# A nanobody against a halobacterial DUF7344 protein

Our target was a DUF7344 domain-containing protein from Halobacteria, and the sequence used may represent just one of its domains.

Target sequence: MERISESPRSALRATTMQRTTDSASLDSMFDALRDPYRRRILTAISDHNPRDINEFTRNKFASISGDEDDPEQLELQLHHSHLPKLVEKGYIDWNHEAQTIRRGSNFDDIAPLLELIDDHADELPAEWP

Starting nanobody: EVQLVESGGGVVQPGGSLRLSCAASGFDFDFYIMHWVRQAPGKGPEWVSSISLIGSRTLYADSVKGRFTISRDNSKNTLYLQMNSLRPEDTALYYCARTRRGSGRRSEDLGAFDYSSQGTLVTVSS

The two are predicted to dock like this:
């Protein structure tokens, strides 16, 4: 049985599903980095982990997001949009019981890009991370 | 309120070592490029060293390369400068500073800082 005949569709679907979580694609990485809170999460996790989720809502944002004063809205976005997106890509693991995050199984795919950007942090716009 | 509090200065003989610490509070230390600057008596400030957000890049003035090591511990909000093989010309007031976010400035551009500590004196003499 040639791999292109009957088996290729099943193998292709399995491979495609694995490739759909393709955390190594530039599109996946740039999608993760399009939002400032996801950039902050990924930058913080690059440095050390685990991190308490509250670091990203209450105590760390006054100097960065001066006009984002609604911690309730930020917390909703974090729990319902940002964290789920990063978990889906495998860049972070979210421990719901502990309310902590850590580097996920695919973090090593985006880590080189984060380090490359960090090498040039003094050249980036004000919103970086 | 933003605070940078340094420690570790003192008097040391030529060839000796000191480790400076700079404890940060009141801001998100993880997201600032940090610097060490020194000012010798009667002279203007001189940039010494810089470190990127997660430490991927460190920079040094030529006068201290190979002798000084900058580091940071973001979990403790603390910046460090390990100074080895100290010389009399290293005598100065040492202070830490943070880069204004999005400054677009090179690390040795002292005008790019928006906060600095008051300084700790390092004296290298026999």
């Amino acid at each position: 049985m040639e791999r292109i005949s009957e088996s290729p569709r099943s193998a292709l679907r399995a491979t495609t599903m694995q490739r759909t979580t393709d955390s190594a694609s530039l599109d996946s990485m740039f999608d993760a980095l399009r939002d400032p809170y996801r950039r902050r999460i990924l930058t913080a996790i690059s440095d050390h982990n685990p991190r308490d989720i509250n670091e990203f809502t209450r105590n760390k944002f006054a100097s960065i997001s001066g006009d984002e004063d609604d911690p309730e809205q930020l917390e909703l976005q974090l729990h319902h949009s940002h964290l789920p997106k990063l978990v889906e890509k495998g860049y972070i693991d979210w421990n719901h019981e502990a309310q902590t995050i850590r580097r996920g199984s695919n973090f090593d795919d985006i880590a080189p890009l984060l380090e490359l950007i960090d090498d040039h942090a003094d050249e980036l716009p004000a919103e970086w991370p | 309120e933003v605070q940078l509090v340094e420690s570790g200065g003192g008097v040391v003989q030529p060839g000796g070592s000191l480790r400076l610490s700079c404890a940060a509070s009141g801001f998100d230390f993880d997201f600032y490029i940090m610097h060490w600057v020194r000012q010798a008596p009667g002279k203007g400030p001189e940039w010494v060293s810089s470190i990127s957000l997660i430490g991927s890049r460190t920079l040094y003035a030529d006068s201290v390369k190979g002798r000084f090591t900058i580091s940071r511990d973001n979990s403790k909000n603390t910046l460090y400068l390990q100074m080895n093989s100290l010389r009399p010309e290293d005598t100065a007031l040492y202070y830490c500073a943070r880069t204004r976010r999005g400054s677009g400035r090179r690390s040795e551009d002292l005008g790019a800082f928006d906060y600095s500590s008051q300084g700790t004196l390092v004296t290298v003499s026999s």

The site combined two largely helical stretches of the target, R40 to I64 and E115 to P129, with acidic side chains lying among basic and nonpolar ones. Numbering ran sequentially along each chain, with no antibody scheme applied. Every structure, and every verdict on whether binding rose, fell or held, came from computation and was not measured. Each variant was compared with the baseline, the best design up to that point.

## The CDR2 loop

Let us begin with S56K, which was computed to be strongly unfavorable. The binder's S56 had rested against target D118, hydrogen bonding to it through both backbone and side chain. The lysine variant had no reliable bound structure, but we can infer that an opposite charge was a poor replacement for a small, well-placed hydroxyl.

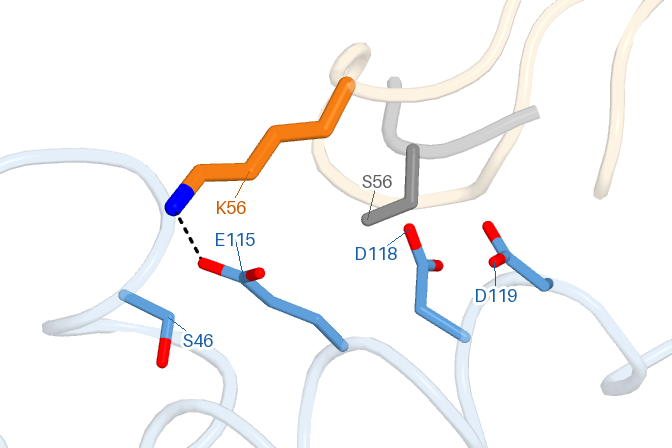
S56K near target E115, D118 and D119, with the old side chain in gray, the new one in orange and target residues in blue. Only one of the repeated predictions is pictured each time, with dashes for its possible hydrogen bonds; some don't hold up in repeat predictions, and the text doesn't count them.

For I54Q, the computed effect was also highly unfavorable. The binder's isoleucine had lain against target D47 and D118 while its backbone hydrogen bonded to D118. With glutamine, the nanobody's placement became uncertain, suggesting that compact nonpolar bulk mattered even between two acids.

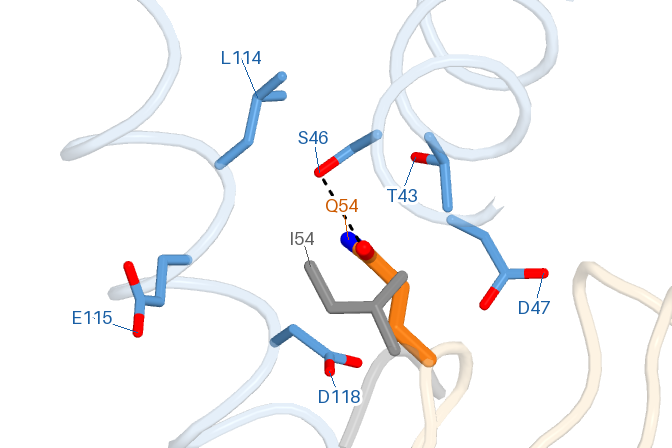
I54Q among target T43, S46, D47 and D118.

Together, G55E and S56N were computed to be very unfavorable, and gave no dependable complex. The binder's G55 had only grazed target D118, beside the hydrogen bonds made by S56. Glutamate may have repelled that aspartate, or asparagine may have disturbed those bonds.

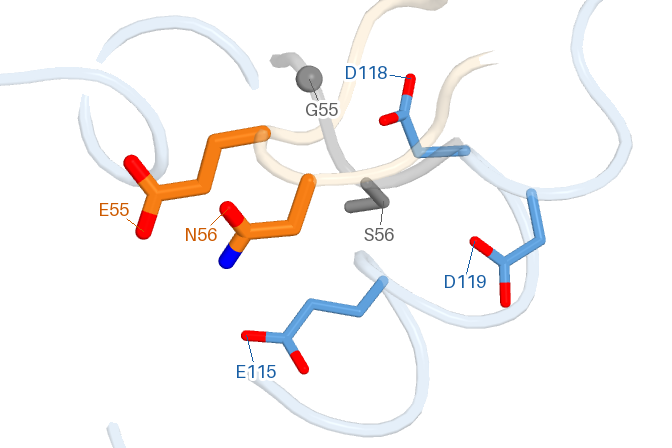
G55E and S56N laid onto the earlier design's pose, near target E115, D118 and D119.

## Across CDR1 and CDR2

Pairing F31L with G55H was computed to be sharply unfavorable. The binder's F31 ring had touched target R40, T43 and P129, bridging both stretches of the site. Leucine might have filled that space poorly, or histidine might have crowded CDR2; without a trustworthy structure or separate substitutions, we could not tell.

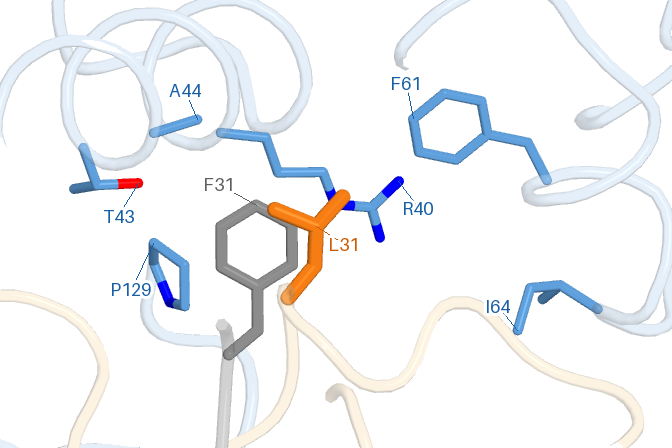
F31L near target R40, T43, I64 and P129.

Y32G came out roughly neutral in the computation and was not kept. Neither tyrosine nor glycine held a steady contact with the target, so this ring appeared dispensable. Elsewhere, binder S56 gained packing against target E115 and binder S107 a hydrogen bond to target D122, with no clear net benefit.

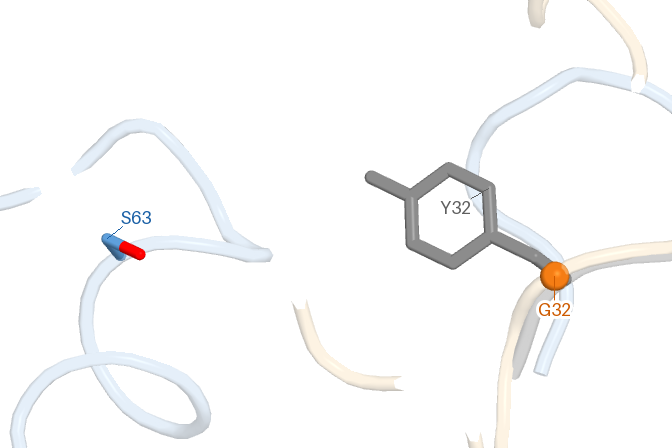
Y32G with target S63.

The combination of F31Q and L53N was computed to be heavily unfavorable, leaving the binding mode unresolved. Both original side chains had leaned on target P129, and the L53 backbone had hydrogen bonded to target D118. Two polar amides probably made a poor cover for the nonpolar proline, though their separate effects were unknown.

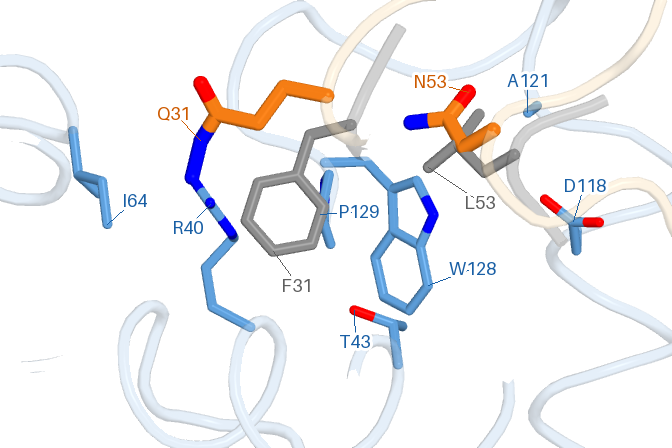
F31Q and L53N near target R40, T43, D118 and P129.

Next, S52T was computed to be favorable, and it entered the baseline. Like serine, threonine hydrogen bonded to target D118 and sat against it, while over in CDR1, binder D28 gained a contact with target F61. The extra methyl group may have steadied the loop while preserving the hydroxyl, but the unchanged local contacts did not explain the gain.

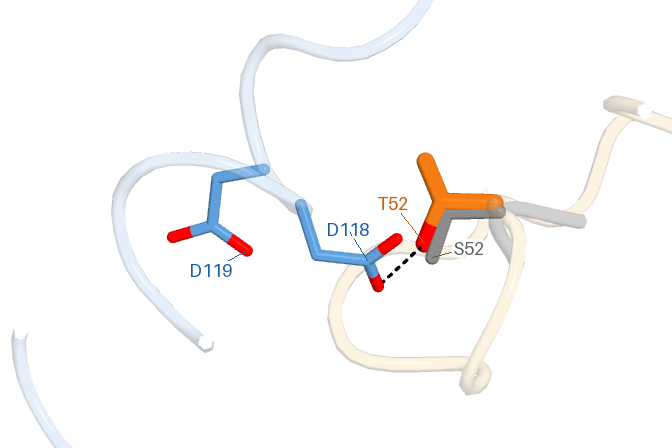
S52T beside target D118 and D119.

On that baseline, T52N with I54H gave a strongly unfavorable computed result and no convincing bound arrangement. The binder's threonine hydroxyl had engaged target D118, and its isoleucine had touched both that residue and target D47. An amide and an imidazole can each form hydrogen bonds, but one or both may have had the wrong shape here.

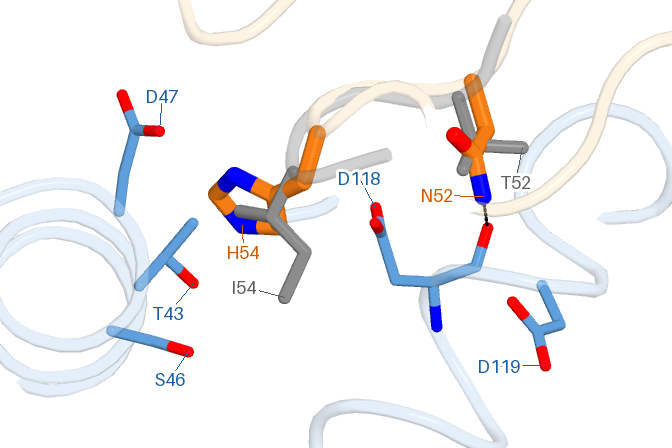
T52N and I54H near target D47, D118 and D119.

D28S with I54N was likewise computed to be very unfavorable, and the nanobody could not be placed reliably. In the baseline, binder D28 had touched target F61, and binder I54 had spanned target D47 and D118. Losing the isoleucine's packing would fit what we saw with glutamine, although the serine may have contributed.

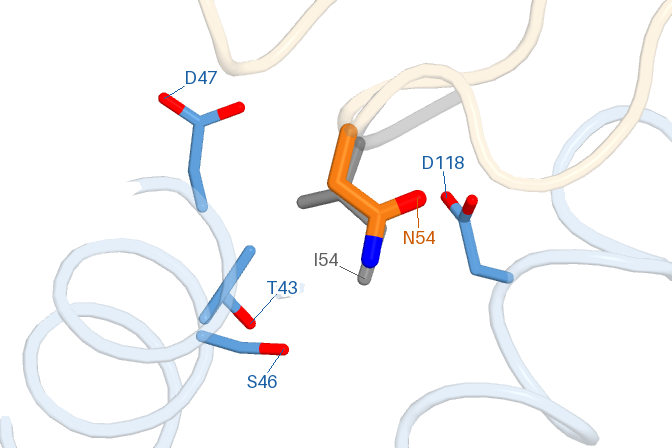
I54N laid onto the earlier design's pose, near target T43, S46, D47 and D118.

## Where CDR1 meets the target

D28I together with D30E was computed to be favorable, and both were carried forward. Where the binder's D28 had touched only target F61, isoleucine reached K60, F61 and I64, and binder F31 also picked up target I64. The binder's E30 preserved the salt bridge to target R51, although it came close to the like charges of target D47 and E55. Broader nonpolar packing plausibly outweighed that repulsion, but neither substitution could be credited alone.

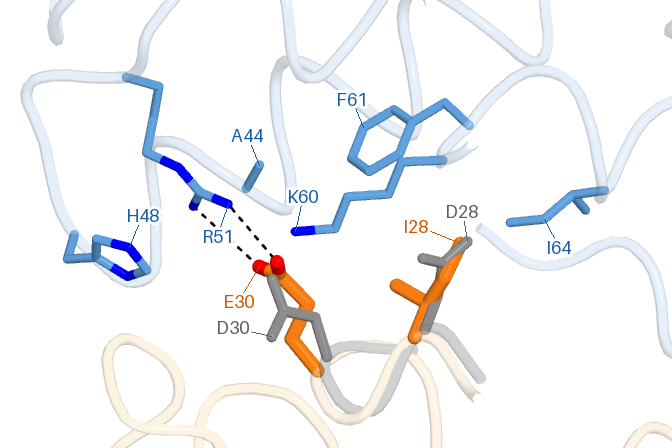
D28I and D30E near target R51, K60, F61 and I64.

What about E30I? It was computed to be unfavorable, so glutamate stayed. Isoleucine settled against target T43 and D47 but gave up the salt bridge to R51. CDR2 gained contacts with target E115, D118 and D119, while binder I28, I54 and S75 lost their packing against target K60, D47 and H48, respectively. The charge pair seemed worth keeping despite its acidic neighbors.

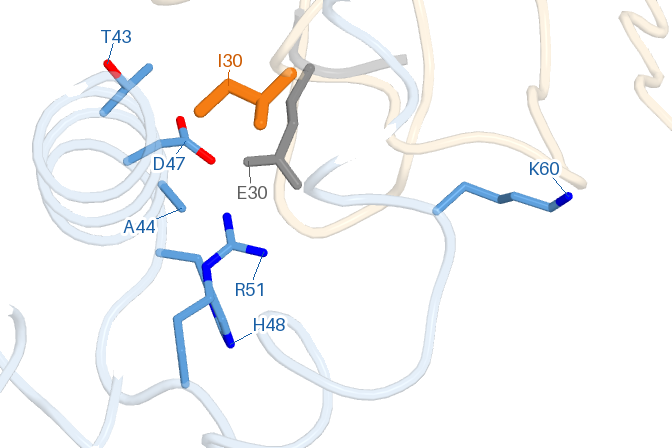
E30I near target T43, D47 and R51.

## In and around CDR2

Taken alone, I54N was computed to be highly unfavorable, with no dependable bound structure. This separated the asparagine from the earlier D28S and showed that it sufficed for a large predicted loss. As with glutamine, a polar amide apparently could not reproduce the isoleucine's fit against target D47 and D118.

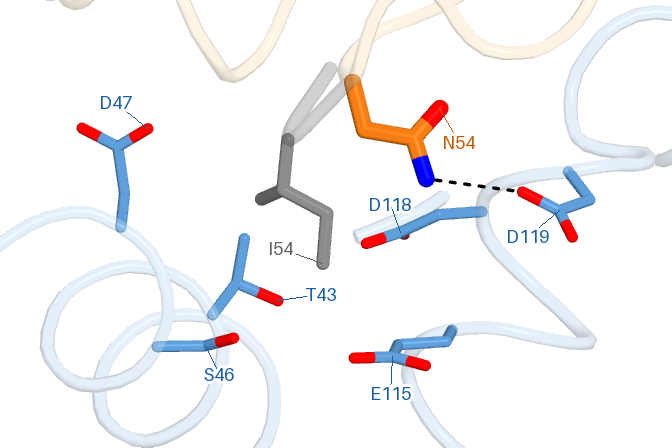
I54N among target S46, D47, E115 and D118.

T58K was computed to be favorable and joined the baseline. Neither the old nor the new side chain touched the target consistently, so direct contacts offered no explanation. A longer-range attraction between lysine and this acidic surface was one possibility.

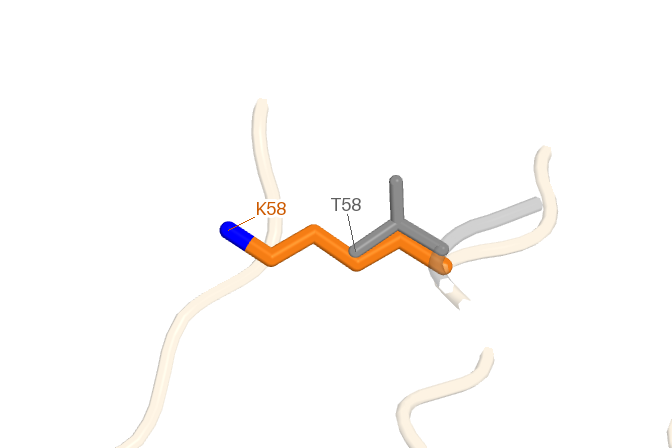
T58K, with no target residue close enough to be drawn.

For L53Y with G55H, the computed outcome was severely unfavorable, and the complex became uncertain. In this baseline, both binder positions had made backbone hydrogen bonds to target D118, with L53 also resting on target P129. Either ring might have crowded the turn, and glycine may have allowed a backbone shape that histidine resisted.

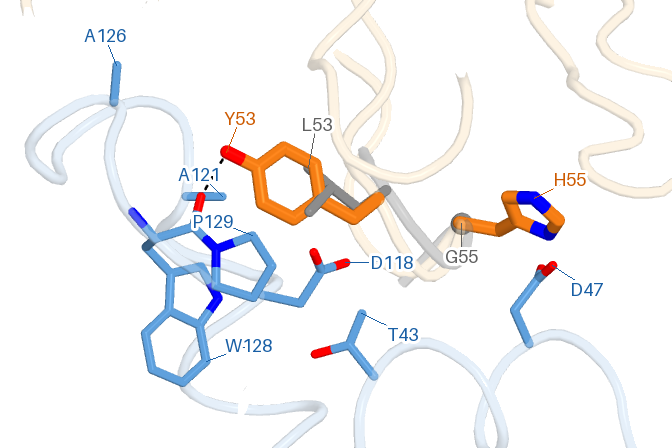
L53Y and G55H near target D118, A121, W128 and P129.

## CDR1 between the two stretches of the site

F31P was computed to be strongly unfavorable. The binder's phenylalanine had reached target R40, T43, I64 and P129, whereas proline retained only P129. Its small ring evidently could not span the site, and its constrained backbone may also have reshaped CDR1.

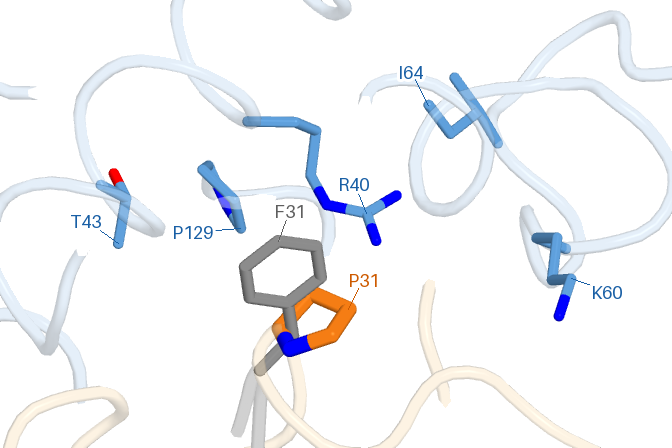
F31P near target R40, T43, I64 and P129.

## The interface as a whole

The best design carried D28I, D30E, S52T and T58K. It was computed to be far more favorable than the start, with a confidently predicted interface.

Final nanobody: EVQLVESGGGVVQPGGSLRLSCAASGFIFEFYIMHWVRQAPGKGPEWVSSITLIGSRKLYADSVKGRFTISRDNSKNTLYLQMNSLRPEDTALYYCARTRRGSGRRSEDLGAFDYSSQGTLVTVSS

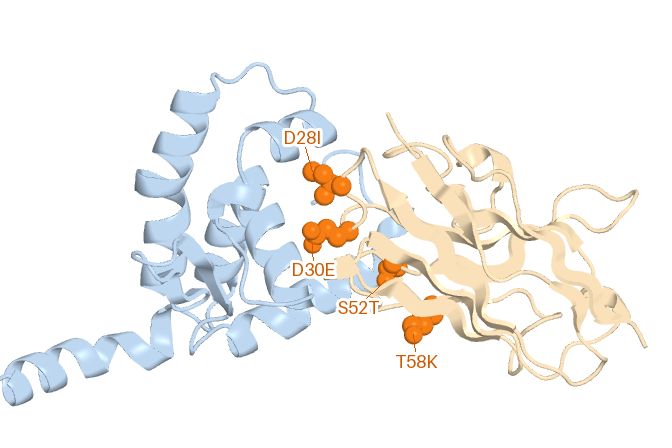
The whole final complex, with the target in pale blue, the binder in pale orange and side chains that differ from the start as orange spheres.

So what did this target want from a binder? The predictions favored a CDR2 turn gripping target D118 through backbone hydrogen bonds from positions 53 to 56 and small hydroxyl side chains, threonine at 52 and serine at 56. They also favored nonpolar packing, with a branched isoleucine at binder position 54 and a broad aromatic ring at 31. Around that core, the preferred binder had an acid at 30 facing target R51, isoleucine at 28 against target K60 and I64, and lysine at 58, although I28 was only introduced alongside E30.

The predictions argued against polar replacements for binder I54, lysine at 56, proline at 31 and trading the salt bridge at 30 for packing. Keeping binder L53 and G55 also looked prudent, though both were changed only in pairs. Even on this acidic surface, predicted binding seemed to depend on close fit at least as much as on charge.